Mutating a minibinder against a cyclophilin-like protein

The target is a cyclophilin-like domain-containing protein from Pseudomonadota, and the binder is a 77-residue minibinder. Nothing here is measured: every structure and every outcome is a computed prediction.

Target sequence: MKIRLVAGAQTATATLYDNATARDFAALLPLTLTLTDYDRIERVADLPRKLSTQGAPEGMAPVAGELTHYAPWGNLAIFIEPRSYSRSLLPLGKVDEGLSVLSQPGPYQVRIERAEP

Starting design: MSEEERRKLEGYKRRLERSVDPLIKAIKERSIPDMIAVLNGMEDDFNEMRKIASEEIVKEIGKIIYKDFMEKLRKLQ

In silico complex, binder last:
């Protein structure tokens, strides 16, 4: 499933993976979130609820552009740079274009919506 | 330690500090799966810190986290 992240006049696009956690994230859309910096390598915002962990791996090592859910905090975490493997970090999808838009310093507001025809 | 390593260490310290309230919430709600998820993430944060800081520095940070956790845990009555 393709999604759009709109920050002011700029837009990034991403593709959600085919997994239960990502489908549960998609069920929340559209969302307006304020993304903030976390250690320069991720942009994070709390979600209105925890997402399904059914069938999820124990954790992951995200690459730059990866959209993730950190189950302990119930958030959306978008990685600007890779990090080492972490348990409880769950895959949602990957940025296709516009990672530079998302790499701007927080805080900034983003509207996340399905990128349908 | 390098400036990059110092920044990473501080980042993991903040992650651990941030995770205390979720752990308390999981205990209050009696959710074993949530407790495991938080503890697994915190253990991995400690392991990352051990890669860049001495055992003594990591132990001191652990004492700070433990103190905050125990204080909040005692308030669950």
């Amino acid at each position: 499933m393709k999604i759009r992240l709109v920050a002011g006049a700029q837009t990034a696009t991403a593709t959600l993976y085919d997994n239960a956690t990502a489908r549960d994230f998609a069920a929340l859309l559209p969302l307006t979130l304020t993304l903030t910096d976390y250690d320069r390598i991720e942009r994070v915002a709390d979600l209105p609820r925890k997402l399904s962990t059914q069938g999820a791996p124990e954790g992951m090592a995200p690459v730059a552009g990866e959209l993730t859910h950190y189950a302990p905090w119930g958030n959306l975490a978008i990685f600007i740079e890779p990090r080492s493997y972490s348990r409880s970090l769950l895959p949602l999808g990957k940025v296709d274009e516009g990672l530079s838009v998302l790499s701007q310093p927080g805080p900034y507001q983003v509207r996340i919506e399905r990128a349908e025809p | 330690m390098s400036e990059e390593e110092r920044r990473k260490l501080e980042g993991y310290k903040r992650r651990l500090e941030r995770s205390v309230d979720p752990l308390i919430k999981a205990i209050k709600e009696r959710s074993i799966p949530d407790m495991i998820a938080v503890l697994n993430g915190m253990e991995d944060d400690f392991n990352e810190m051990r890669k860049i800081a001495s055992e003594e520095i990591v132990k001191e940070i652990g004492k700070i986290i433990y103190k905050d956790f125990m204080e909040k845990l005692r308030k669950l009555q």

The binder meets the target with two helices. On helix 1, R14 and R18 form salt bridges with the target's D39 and D46, while R15 lies against its aromatic Y38, Y70 and W73. On helix 2, D34 pairs with the target's K50, V38 rests on its P72, and N40, E43 and D44 gather around its loop residue R87. Each mutant is built from and compared with the best design so far, which we call the template.

Problem: Would D34->L strengthen the binder's predicted grip on the target?

Solution: No, it weakens the predicted grip. On helix 2, D34 forms a salt bridge with the target's K50. Leucine still touches that lysine but cannot complement its charge, which probably explains the loss.

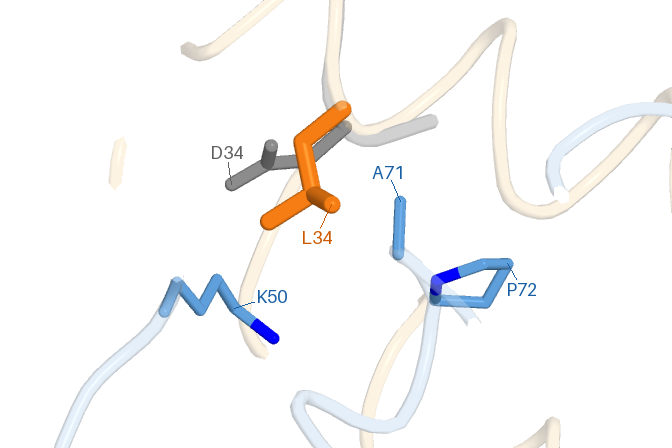
D34->L with target K50, A71 and P72; close-ups show the old side chain in gray, the new one in orange and target residues in blue. Here and below, any dashes link polar atoms that lie close in one sampled model; some don't hold up in repeat predictions, and the text doesn't count them.

Problem: Does the R18->L mutant lose or gain predicted affinity?

Solution: It loses a great deal of predicted affinity. On helix 1, R18 pairs with the target's D46 and leans on its W73. With leucine, which is shorter and uncharged, the binder has no reliable placement on the target.

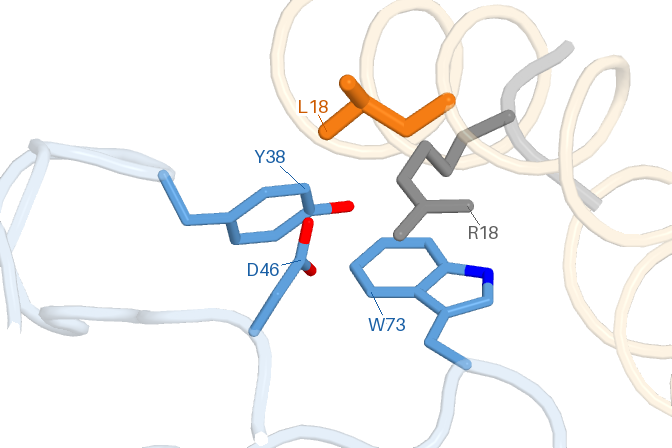
R18->L with target Y38, D46 and W73.

Problem: Does the E3->K mutant show higher computed affinity than the template?

Solution: Yes, computed affinity rises, and K3 joins the template. Neither side chain at this helix 1 position keeps a lasting contact with the target, although the binder's P22 now rests on the target's P72. The contacts do not reveal how the charge reversal helps.

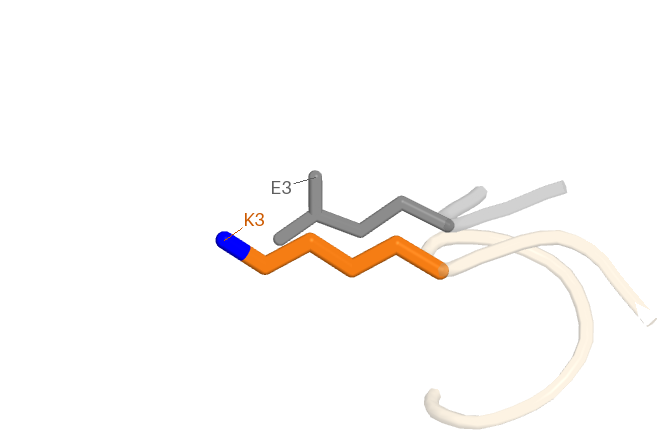
E3->K, with no target residue near enough to draw.

Problem: With K3 in place, would D34->L tighten the modelled grip?

Solution: No, modelled binding is far weaker. The mutation removes the charged partner of the target's K50, and this time no convincing bound arrangement emerges.

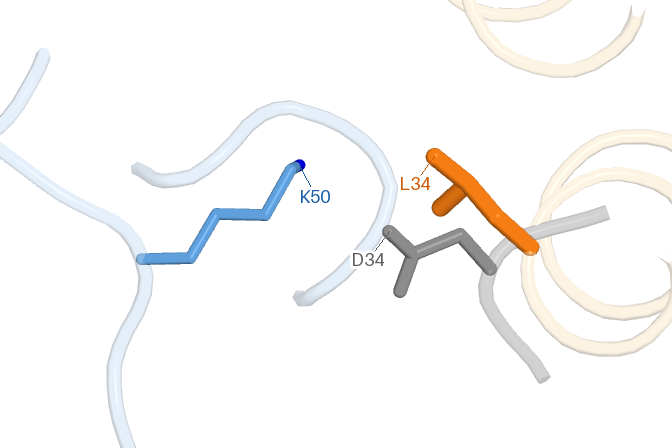
D34->L with target K50.

Problem: Is R18->F expected to cost affinity or add it?

Solution: The expected cost is large, and the binder's placement becomes uncertain. An aromatic ring could in principle suit the target's W73, but it cannot replace the salt bridge to its D46. Together with leucine, this suggests that hydrophobic bulk is not enough here.

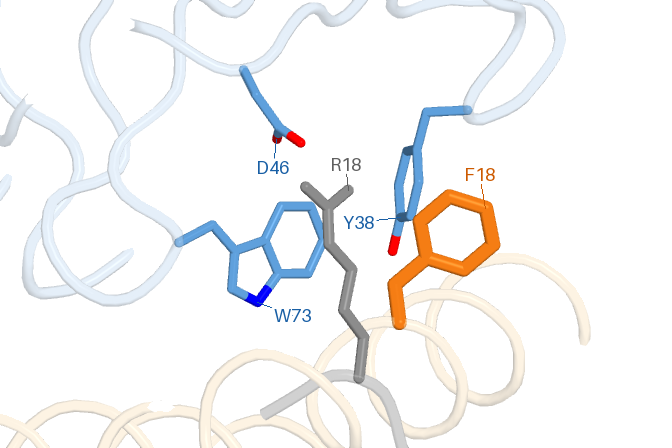
R18->F with target Y38, D46 and W73.

Problem: Does M42->I enhance predicted affinity?

Solution: No, predicted affinity is greatly diminished. M42, on helix 2, only grazes the target's Y70, yet the isoleucine mutant cannot be placed with confidence. So light a contact hardly explains this; perhaps the branched side chain disturbs the binder's own packing.

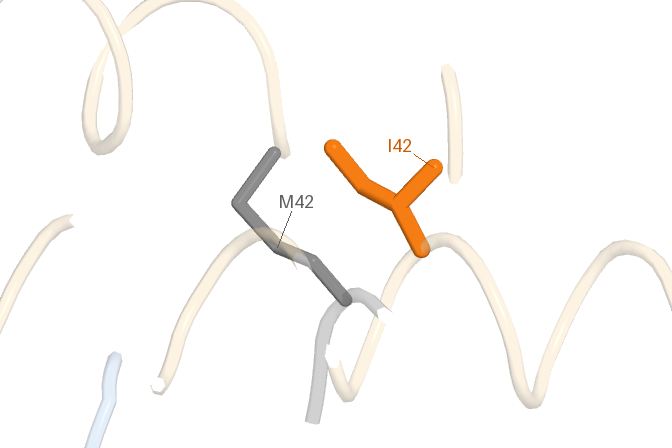
M42->I, with no target residue within drawing range.

Problem: Would E10->F strengthen the computed hold on the target?

Solution: Yes, it strengthens computed binding, and the template now carries K3 and F10. Neither glutamate nor phenylalanine at this helix 1 position touches the target consistently, so the contacts leave the gain unexplained.

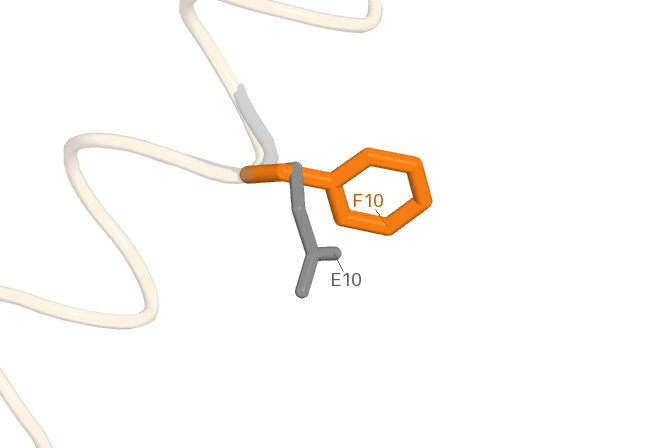
E10->F, with no target residue close enough to show.

Problem: Alongside K3 and F10, does D34->L lose or gain predicted affinity?

Solution: It loses heavily in the prediction. Leucine lies against the target's K50, where aspartate makes a salt bridge. The preference for aspartate has now held on three templates, which points to the charge as the useful feature.

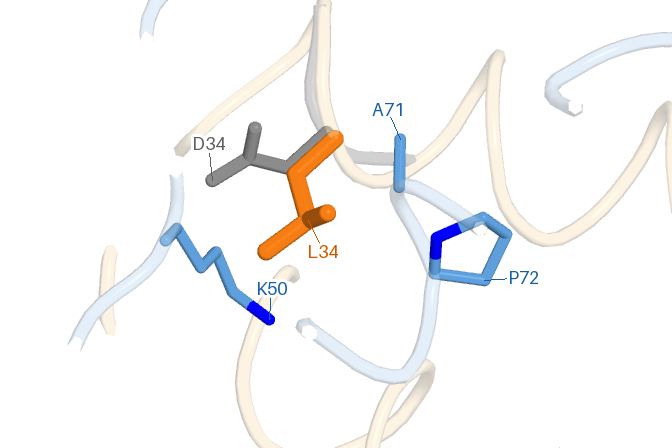
D34->L with target K50, A71 and P72.

Problem: Does the A37->E mutant improve on the template's modelled affinity?

Solution: No, modelled affinity falls. On helix 2, A37 has a backbone hydrogen bond with the target's S88. Glutamate trades it for a salt bridge to the target's K50 and contact with its A71 and P72. A new charge pair apparently does not make up for disturbing the original fit.

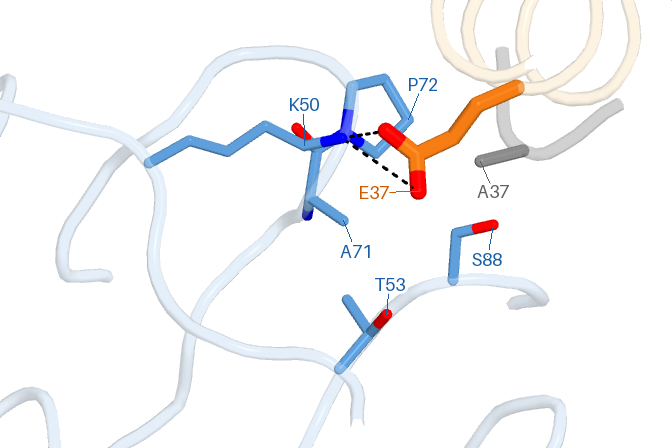
A37->E with target K50, T53, A71, P72 and S88.

Problem: Would G11->A give a firmer predicted grip?

Solution: Yes, predicted binding is far stronger, and A11 joins K3 and F10 in the template. On helix 1, glycine's backbone hydrogen bond with the target's Y38 gives way to alanine packing against that tyrosine. The methyl group plausibly fills a small gap, and alanine also favors a helix more than glycine does.

Nearby, the binder's K8 gains a salt bridge with the target's E81, and its Y12 meets the target's I41. In exchange, the binder's E4 approaches the like-charged E81, its R7 stops resting on the target's R40, and its R15 loses hydrogen bonds to the target's Y38 and Y70.

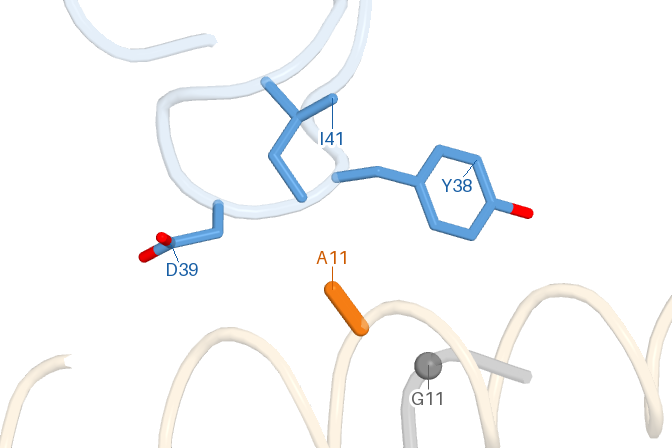
G11->A with target Y38, D39 and I41.

Problem: Does computed affinity go down or up with R18->K?

Solution: Computed affinity goes down sharply. Lysine keeps the positive charge and the contact with the target's W73, but not the salt bridge to its D46. The binder's K8 also parts from the target's E81. As leucine and phenylalanine fare badly too, this site seems to need arginine's reach and its broad, hydrogen-bonding tip.

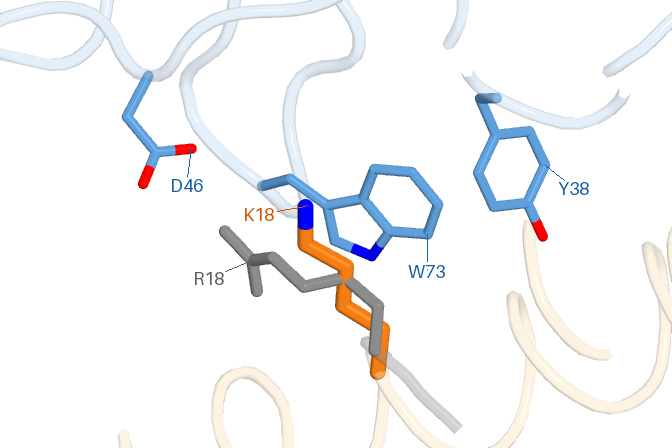
R18->K with target Y38, D46 and W73.

Problem: Does the A11->I mutant show enhanced predicted affinity?

Solution: No, predicted affinity is much lower. Isoleucine touches the target's D39 as well as its Y38, but the binder's K8 and Y12 lose their links to the target's E81 and I41. With alanine ahead of both glycine and isoleucine, there appears to be room for a methyl group and little more.

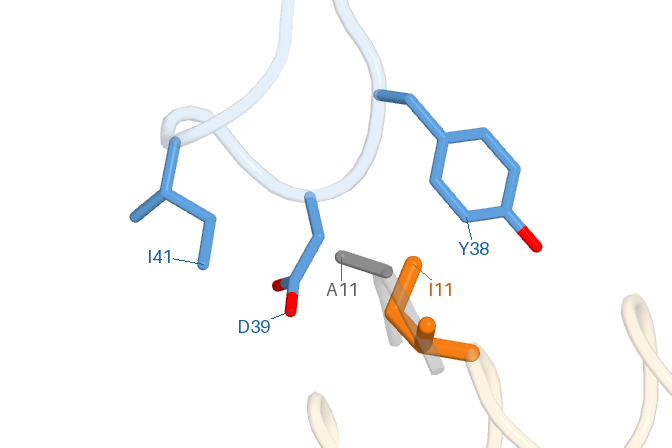
A11->I with target Y38, D39 and I41.

Problem: Would R15->Q strengthen modelled binding?

Solution: No, it greatly weakens the modelled grip. In the template, R15 on helix 1 lies among the target's Y38, Y70 and W73 and forms a salt bridge with its E42. Glutamine still touches Y70 and W73 and makes hydrogen bonds with Y38 and Y70, but the bridge is gone, as is the one from binder K8 to target E81. Neutral hydrogen bonds seem a poor substitute.

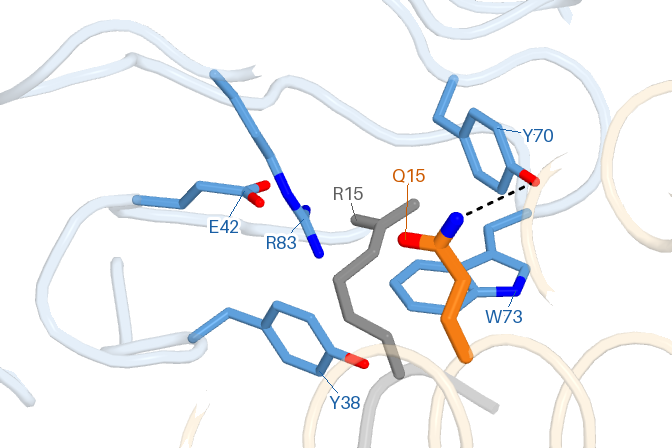
R15->Q with target Y38, E42, Y70, W73 and R83.

Problem: Is the K8->N mutant predicted to lose or gain affinity?

Solution: It is predicted to lose a lot. On helix 1, K8 rests against the target's I41 and pairs with its E81. Asparagine is short and neutral, so it probably does neither job well, though the mutant has no trustworthy bound structure to confirm this.

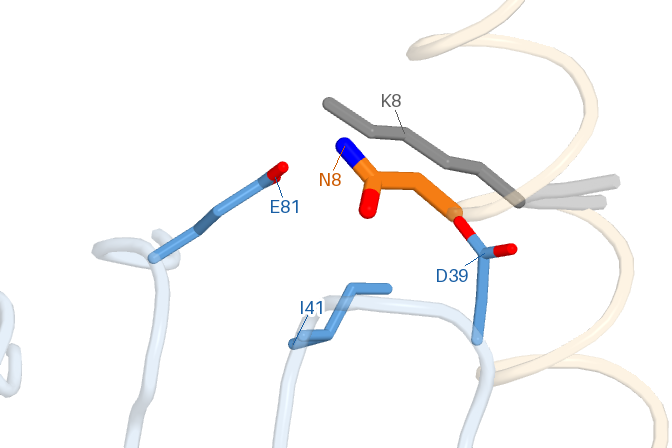
K8->N, laid onto the template's pose, with target D39, I41 and E81.

Problem: Does E48->Q raise computed affinity above the template's?

Solution: No, computed affinity drops steeply. Both side chains at this helix 2 position hydrogen bond to the target's S84, so the local contact does not explain it. Over on helix 1, K8 and Y12 lose their links to the target's E81 and I41, which suggests a shift in how the binder sits.

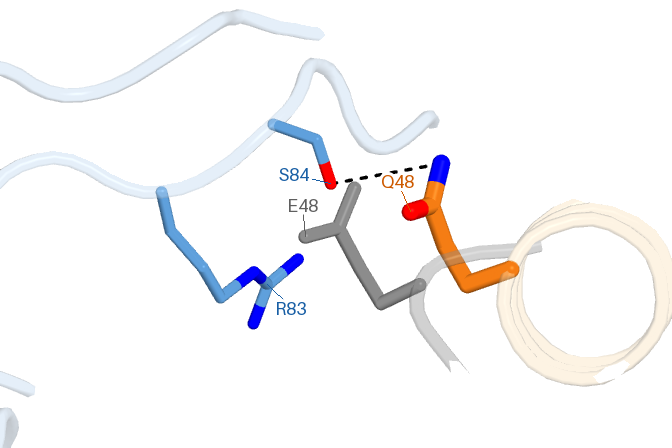
E48->Q with target R83 and S84.

Problem: Would P22->L strengthen the predicted grip?

Solution: No, the predicted grip is far weaker. P22, on helix 1, just brushes the target's P72 and W73, and leucine makes fuller contact with both. The binder's D34 also regains a bridge to the target's K50 that the template lacks. However, the binder's R15 comes off the target's Y70 and W73, and its R7 loses a salt bridge to the target's D39. The extra bulk may pry helix 1 out of position.

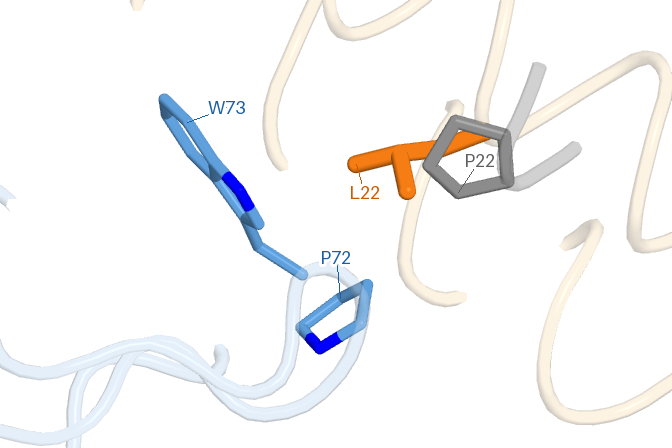
P22->L with target P72 and W73.

The best design overall carries E3->K, E10->F and G11->A, and is predicted to bind far better than the start, with a confidently modelled interface.

Final design: MSKEERRKLFAYKRRLERSVDPLIKAIKERSIPDMIAVLNGMEDDFNEMRKIASEEIVKEIGKIIYKDFMEKLRKLQ

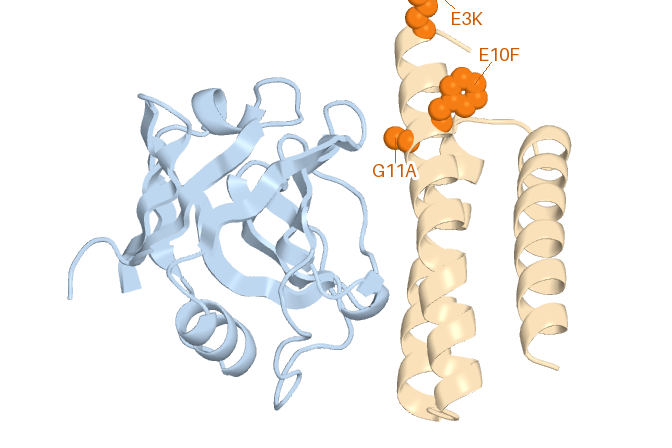
The final complex, with the target in pale blue, the binder in pale orange and the side chains that differ from the start as orange spheres.

The predictions favor a binder whose helix 1 lays long, positive side chains across the target's hydrophobic residues and onto neighboring acids. R15 spans the target's Y38, Y70 and W73 to reach its E42, R18 links its W73 and D46, and K8 links its I41 and E81. Among them, binder position 11 does best as a small alanine against the target's Y38. The binder's K3 and F10 help without steady target contact.

On helix 2, the favored design is largely polar and acidic. N40, E43 and D44 surround the target's R87, and D45 pairs with its R83, although no mutant tests these positions. The predictions prefer keeping the binder's A37, M42 and E48, and prefer D34 to leucine, even though its salt bridge is absent from the final complex.

They argue against replacing the interface's charged residues with neutral ones, swapping the binder's R18 even for lysine, and adding bulk at its A11 or P22. Against this target, an extra local contact can come at the expense of how the whole helix sits.